# A helical minibinder against a nuclear pore complex subunit

The starting design was a 69-residue minibinder with three helices, and it had no reliably predicted position on its target, a nuclear pore complex subunit from Cytophagales. All structures and mutational effects described here were computed rather than measured.

Target sequence: MYTAKGTESSPEIHLDFQKGLFRISGKSIPENPWEVYQPILDHLAEYQKAPISDTILEIELEFFNTSSSKMLLDIINELEKIHAANKSNVLIKWMYNDEDMMEVGEDFKYLLSVPFELINVS

Starting binder: PPRRYRKLLRKAALIATHIVVNVGGPVEDIVRMAIDEISDELKDPELRAYYDEIVEALRPTTREVNALQ

Predicted structure:
């Protein structure tokens, strides 16, 4: 299991590899997005070798910047590869509580092939 | 950026990012194409003023970079 504590500028992160449950939540405007997100990519590089049958990534961000969106797409693309290879049933859950984040989630969903669900949590 | 442009700039950045990640290529050219696509649809050349902000956010340097944004 990998965890990172959230701050006013970086998200809370929970990766449960045994359950296939990954969560990124809070706020993401880090000065160094690589330090925040690269650990997730490193863990996914190992996870993809023997993933659990069902993998869920929950994203519940109040706001995030463009560099964070790049890192999120890198992460989602790695999960999409696992899904496309039939190694795991992957689902991305985009959790939003306002219209701006709902519309952002719609844009992500439109661009991606991986199963992607928009969830209102307001 | 001004509030009215926030959604549009995020969309341009997401399109550009998707191309960079999945196709590759010069970041500056990709960002220009994404902004031009949206600017032409809206006939609003002010969106081009945010080109440098998006390029900076997508620049692949992470070592000695002072700040990203």
């Amino acid at each position: 299991m990998y965890t990172a504590k959230g701050t006013e500028s970086s998200p809370e992160i929970h990766l449960d590899f045994q359950k296939g449950l990954f969560r990124i939540s809070g706020k993401s405007i880090p000065e160094n997005p690589w330090e925040v997100y690269q650990p997730i990519l490193d863990h996914l590089a190992e996870y993809q070798k023997a993933p659990i049958s069902d993998t869920i990534l929950e994203i519940e961000l109040e706001f995030f910047n463009t560099s964070s969106s790049k890192m999120l797409l890198d992460i989602i693309n790695e999960l999409e590869k696992i899904h496309a290879a039939n190694k795991s049933n992957v689902l991305i859950k985009w959790m939003y509580n306002d219209e701006d984040m709902m519309e952002v989630g719609e844009d992500f969903k439109y661009l991606l092939s991986v199963p992607f669900e928009l969830i209102n949590v307001s | 950026p001004p509030r009215r442009y926030r959604k549009l700039l995020r969309k341009a950045a997401l399109i550009a990012t998707h191309i960079v990640v999945n196709v590759g290529g010069p970041v500056e050219d990709i960002v220009r194409m994404a902004i031009d696509e949206i600017s032409d649809e809206l006939k609003d050349p002010e969106l081009r003023a945010y080109y440098d902000e998006i390029v900076e956010a997508l620049r692949p340097t992470t070592r000695e970079v002072n700040a990203l944004q």

Each candidate was made by mutating the parent sequence, meaning the best binder at that point, and was judged against it.

## The first helix and the loop beyond it

The interface after L14W was predicted to be far more stable, and this candidate became the parent sequence. The binder now adopted a definite pose. Its Trp14, in the first helix, lay against target Leu73, Asp107, Phe108 and Leu111 and hydrogen-bonded to the backbone of Asp107. An indole offers both a broad nonpolar face and an NH donor, which plausibly made it one way to engage this largely hydrophobic patch.

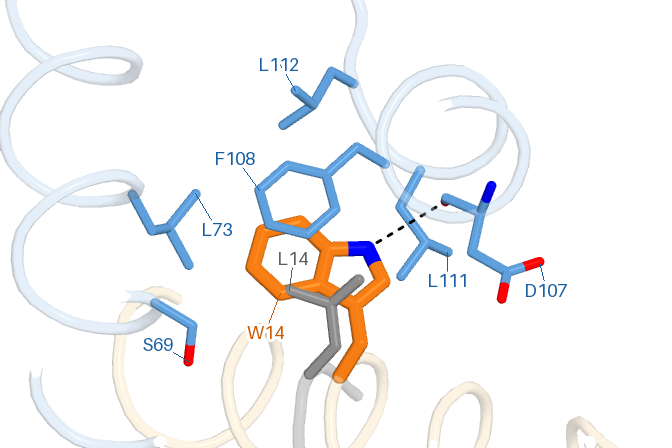
L14W, with the old side chain in gray, the new one in orange and target residues, including Leu73, Asp107, Phe108 and Leu111, in blue. Each close-up shows one of several predicted models, with close polar atoms joined by dashes; only those that persist from model to model count as bonds in the text.

In the K7R and T62A variant, predicted recognition of the target was better, and both mutations were kept. Binder Lys7 had touched and formed a salt bridge with target Glu103. Arg7 retained this and extended its charge pairing to Glu106 and Asp107, while binder Trp14 gained contact with target Ser69. Position 62, in the third helix, made no lasting contact in either form. The broader guanidinium group may have helped in this setting, but the mutations were not tested separately.

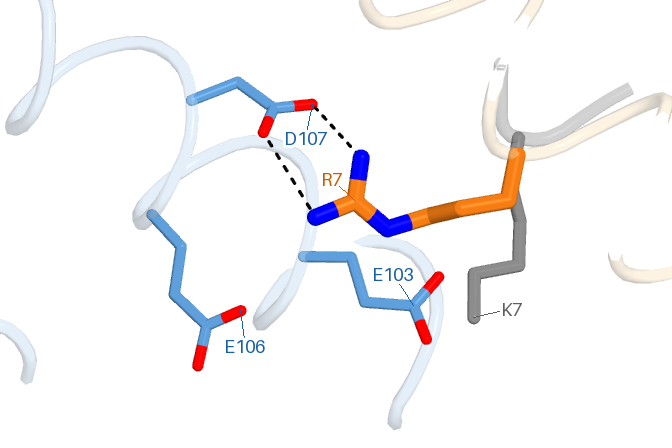
K7R beside target Glu103, Glu106 and Asp107.

Relative to the parent sequence, P26T was expected to bind far worse, and it was dropped. Neither residue at this loop position held steady contact with the target, yet binder Arg3 lost its salt bridge to target Asp100. Proline may have restrained the loop usefully, but local contacts did not explain the result.

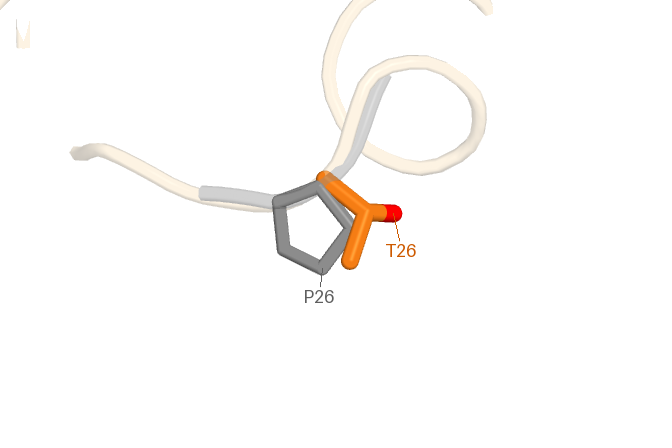
P26T, with the old binder laid onto the new pose and no target residue near enough to draw.

## The binder's tail and the target's acidic helix

Introduced together, L68I and Q69I were a large setback for predicted binding. At the end of the binder's third helix, Ile68 kept leucine's contacts with target Ser67 and Lys70 and added Trp34. Binder Ile69 merely rested against target Lys70, where glutamine had made a hydrogen bond. Depriving that lysine of a polar partner may have been costly, as may placing a β-branched residue in the helix.

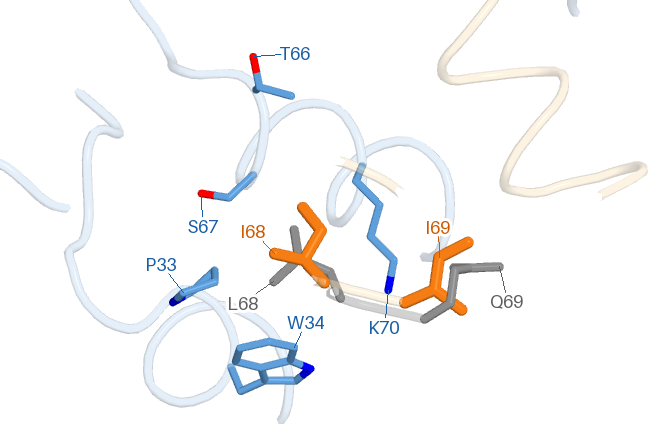
L68I and Q69I near target Trp34, Ser67 and Lys70.

Here R3E, R10K, V21E and L68K sharply lowered modelled binding, leaving no dependable pose. In the parent sequence, Arg3 had paired with target Glu99, Asp100 and Glu103, and Arg10 with Asp100 and Glu103. Binder Val21 and Leu68 had both leaned on target Lys70. Reversing a charge beside the acidic cluster and adding charges at nonpolar contacts were both plausible causes.

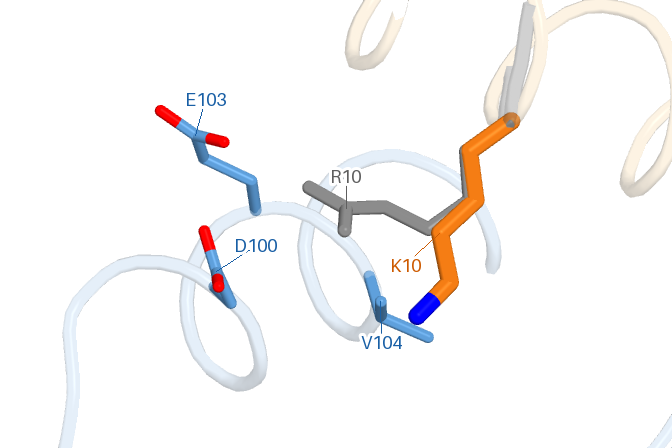
R10K, laid onto the earlier design's pose, beside target Asp100, Glu103 and Val104.

The computed consequence of R7N, V21T, E37Q and Q69H was greatly weakened binding, with no settled placement. The candidate gave up the charge of Arg7, made position 21 more polar, and altered the side chains that had hydrogen-bonded to target Tyr110 and Lys70. The loss could not be assigned to any one of these changes.

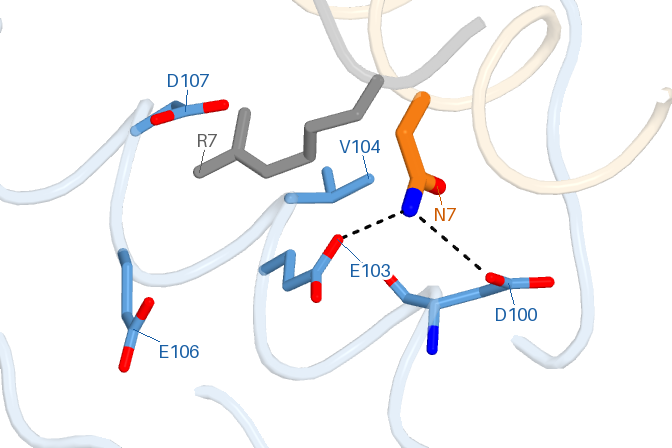
R7N with target residues including Glu103, Glu106 and Asp107.

After R10Y and E37I, the modelled interface was far less stable and its geometry uncertain. Tyrosine could not reproduce the salt bridges from binder Arg10 to target Asp100 and Glu103. Nor could isoleucine replace the hydrogen bond from Glu37, in the binder's second helix, to target Tyr110. The missing positive charge was a reasonable suspect, though it was not isolated.

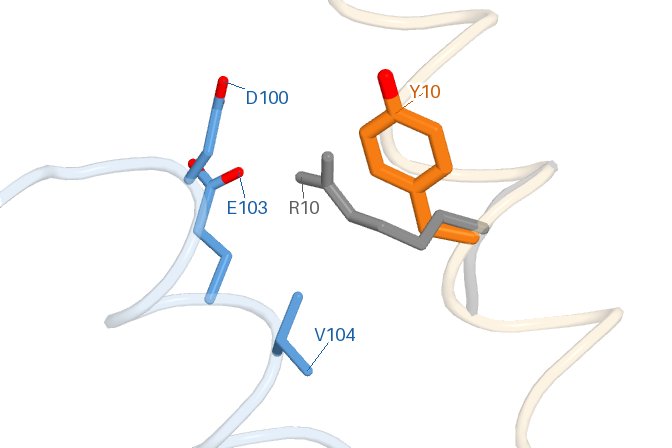
R10Y, superposed on the earlier design's pose, near target Asp100, Glu103 and Val104.

## The hydrophobic patch

In the variant carrying R7Y, W14Y, I15F and L68T, predicted recognition was much poorer, and no clear pose emerged. Binder Trp14 and Ile15 had both touched target Leu111, and reshaping them together may have spoiled the fit. The candidate also lost a positive charge facing the acidic helix and shortened the side chain that had met target Ser67 and Lys70.

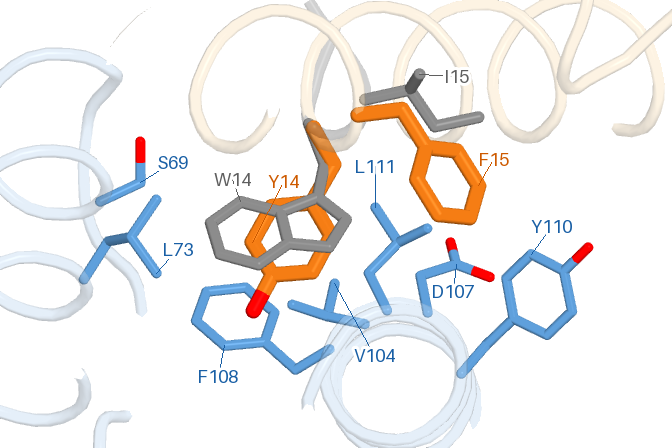
W14Y and I15F, placed on the earlier design's pose, with target residues including Leu73, Phe108 and Leu111.

Compared with the parent sequence, V21T alone was predicted to bind far worse. Valine, late in the binder's first helix, had contacted target Lys70 and Leu73, whereas threonine kept only Leu73. Binder Trp14 gained target Val104 but lost Leu111 and its hydrogen bond to Asp107, and binder Arg10 lost its salt bridge to target Asp100. Exchanging a methyl for a hydroxyl thus appeared to disturb the seating of the whole helix. This mutation might also have accounted for the earlier loss in which it took part.

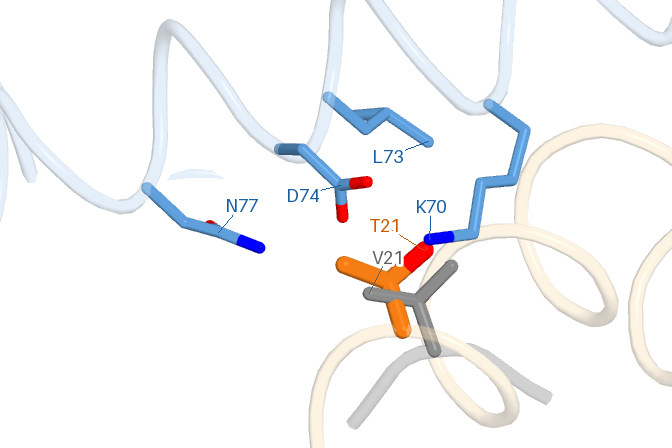
V21T beside target Lys70, Leu73, Asp74 and Asn77.

In this binder, K11N with E37W was a major setback for computed binding. Asn11 still touched target Asp107, as lysine had, but Trp37 traded the hydrogen bond to target Tyr110 for contact with Leu111. Binder Ile15 lost its own contact with that leucine, and binder Arg7 its salt bridge to target Asp107. The bulky ring may have displaced Ile15, although removing a positive charge near the acidic helix could also have contributed.

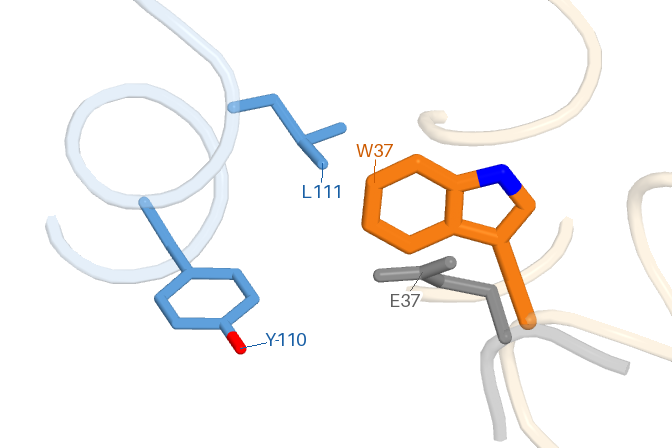
E37W with target Tyr110 and Leu111.

Here R7E, K11E, T17W and E37N greatly lowered predicted binding, and the binder could not be placed reliably. Glutamates replaced basic residues that had faced target Glu103, Glu106 and Asp107, a large ring replaced the threonine against target Lys70, and the partner of target Tyr110 was shortened. Accumulated repulsion or crowding at binder position 17 could have been responsible.

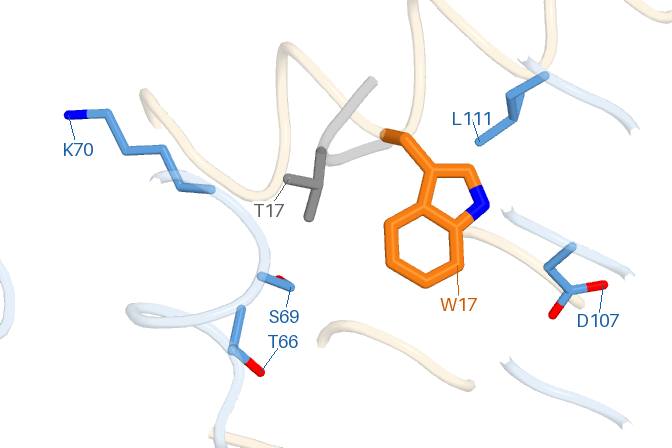
T17W among target residues including Thr66, Ser69 and Lys70.

The predicted consequence of W14F, V21T, L68R and Q69N was much weaker binding, again without a trustworthy pose. Binder Phe14 lacked the indole NH, and the tail mutations changed residues that had held target Lys70. Because V21T had been damaging alone, this candidate revealed little about the other mutations.

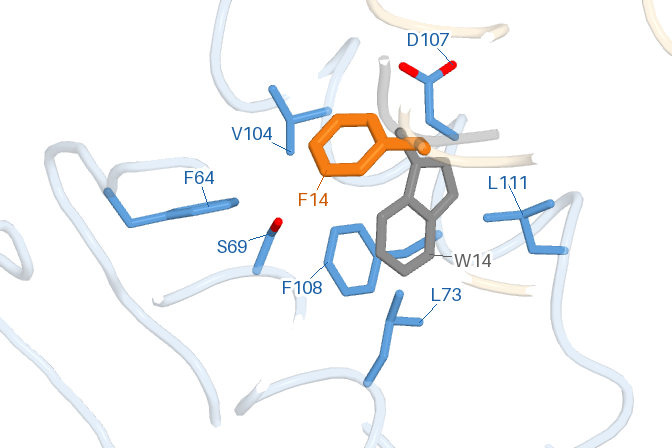
W14F with target residues including Leu73, Val104, Phe108 and Leu111.

The interface after A13K, W14L, H18F and I30V was computed to be more stable, and all four mutations entered the parent sequence. Binder Leu14 kept contact with target Asp107, Phe108 and Leu111 but gave up Ser69, Leu73 and the hydrogen bond. One helical turn along, Phe18 lay against target Leu73 and Leu111 as histidine had, without histidine's hydrogen bond to the Leu111 backbone. Binder positions 13 and 30 made no steady contact before or after, while Thr17 gained packing against target Ser69, and Glu37 against target Tyr110.

Tryptophan was therefore dispensable in this setting. The more hydrophobic Phe18 may have covered the patch well enough for the original leucine to suffice, though no candidate separated its contribution.

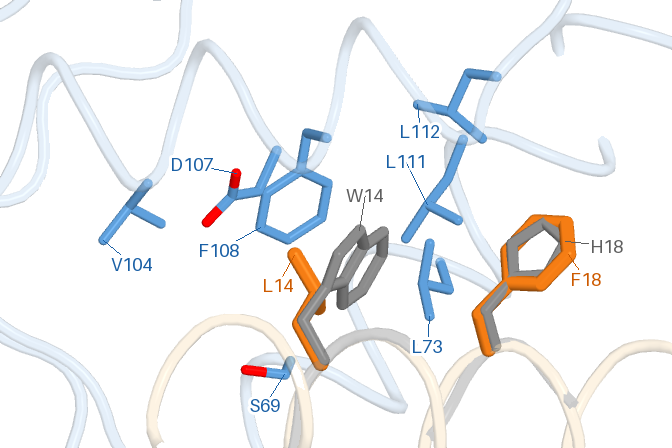
W14L and H18F beside target residues including Leu73, Phe108 and Leu111.

## The edges of the interface

In the V23I and E37A variant, modelled recognition was essentially intact, and the parent sequence was retained. Binder position 23 had no persistent contact with either side chain. Ala37 lost both the hydrogen bond and the packing with target Tyr110, suggesting that these added little.

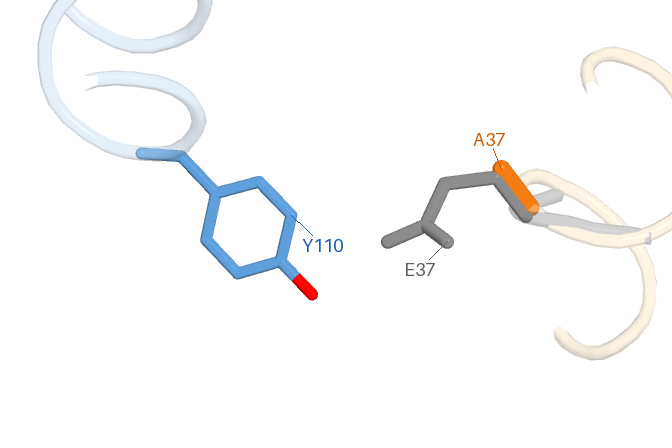
E37A near target Tyr110.

Relative to the parent sequence, E37I was expected to bind about the same, and it was not adopted. Isoleucine only grazed target Tyr110, where glutamate had packed and hydrogen-bonded. This tolerance pointed toward R10Y as the cause of the earlier loss with E37I, although the parent sequence had since changed.

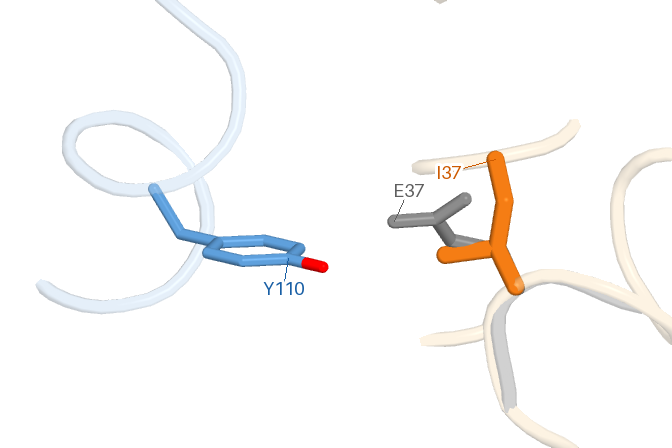
E37I near target Tyr110.

Introduced alone, I15L was a roughly neutral change for predicted binding and was not kept. Leucine met target Leu111 as isoleucine had, while binder Glu37 lost its packing against target Tyr110. Either aliphatic shape apparently served.

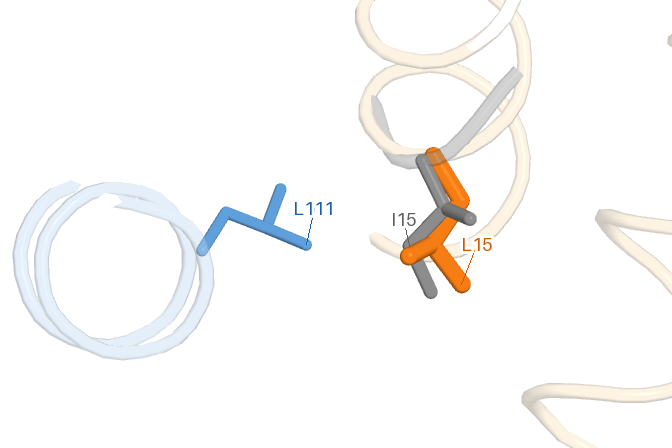
I15L beside target Leu111.

Here R7E kept computed binding about steady, and arginine stayed in the parent sequence. Binder Glu7 still touched target Glu103 despite their like charges, but the salt bridges to Glu103, Glu106 and Asp107 were gone. A new hydrogen bond from the backbone of binder Leu68 to target Trp34 may have compensated. Exposed salt bridges also often yield little net stability, because water competes for both partners.

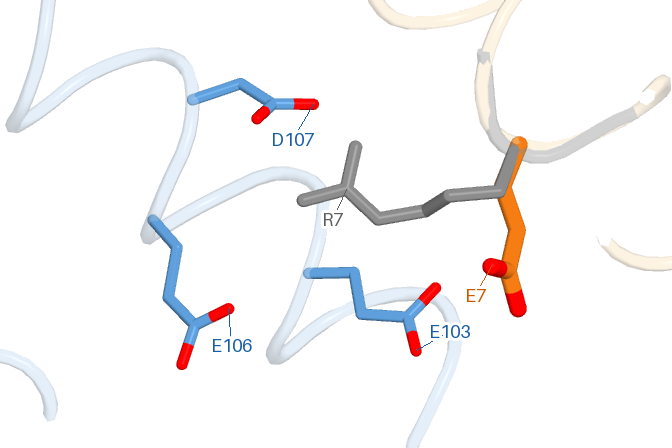
R7E beside target Glu103, Glu106 and Asp107.

The modelled consequence of E64S and V65T was weakened binding, and both were discarded. In the binder's third helix, Ser64 lost the contact that glutamate had made with target Thr66, while Thr65 preserved valine's contact with target Lys70. Binder Gln69 also lost its hydrogen bond to that lysine, so the mutations may together have loosened the tail.

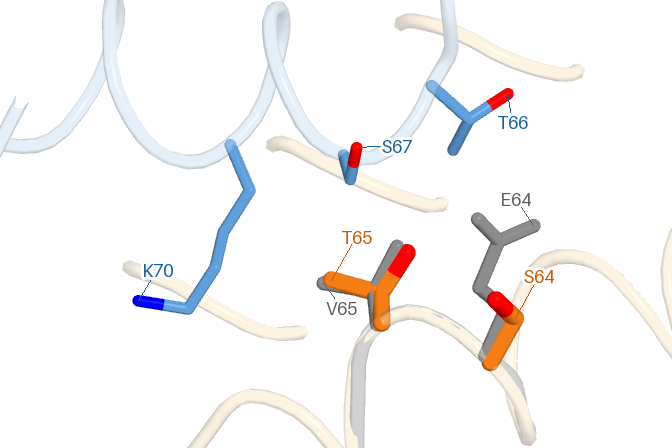
E64S and V65T near target Thr66, Ser67 and Lys70.

## The interface as a whole

The best design carried K7R, A13K, H18F, I30V and T62A, with position 14 returned to leucine. It had a confidently modelled interface and was predicted to bind far better than the start.

Final binder: PPRRYRRLLRKAKLIATFIVVNVGGPVEDVVRMAIDEISDELKDPELRAYYDEIVEALRPTAREVNALQ

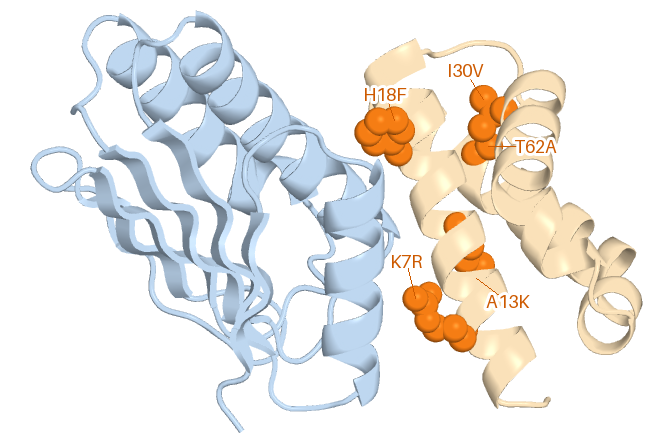
The final complex, with the target pale blue, the binder pale orange and side chains that differ from the start as orange spheres.

The predictions favored a nonpolar face on the binder's first helix, set against target Leu73, Phe108 and Leu111. Leu14 with Phe18 served in the best design, as Trp14 with His18 had earlier. Beside them sat isoleucine or leucine at 15, a compact Thr17, and Val21, where even the similarly sized threonine was strongly disfavored. Binder Arg3 and Arg10 met the acidic cluster of target Glu99, Asp100 and Glu103 and appeared worth keeping, although they were changed only in combinations. At the tail, the predictions preferred binder Glu64, Val65, Leu68 and a hydrogen-bonding Gln69 around target Thr66, Ser67 and Lys70.

Binder positions 7 and 37 tolerated substitution in the best design despite their visible polar contacts. The changes to avoid, by these predictions, were polarity at 21 and threonine in place of Pro26 and, less certainly, bulky rings at 17 or 37 and the loss of several positive charges facing the acidic helix.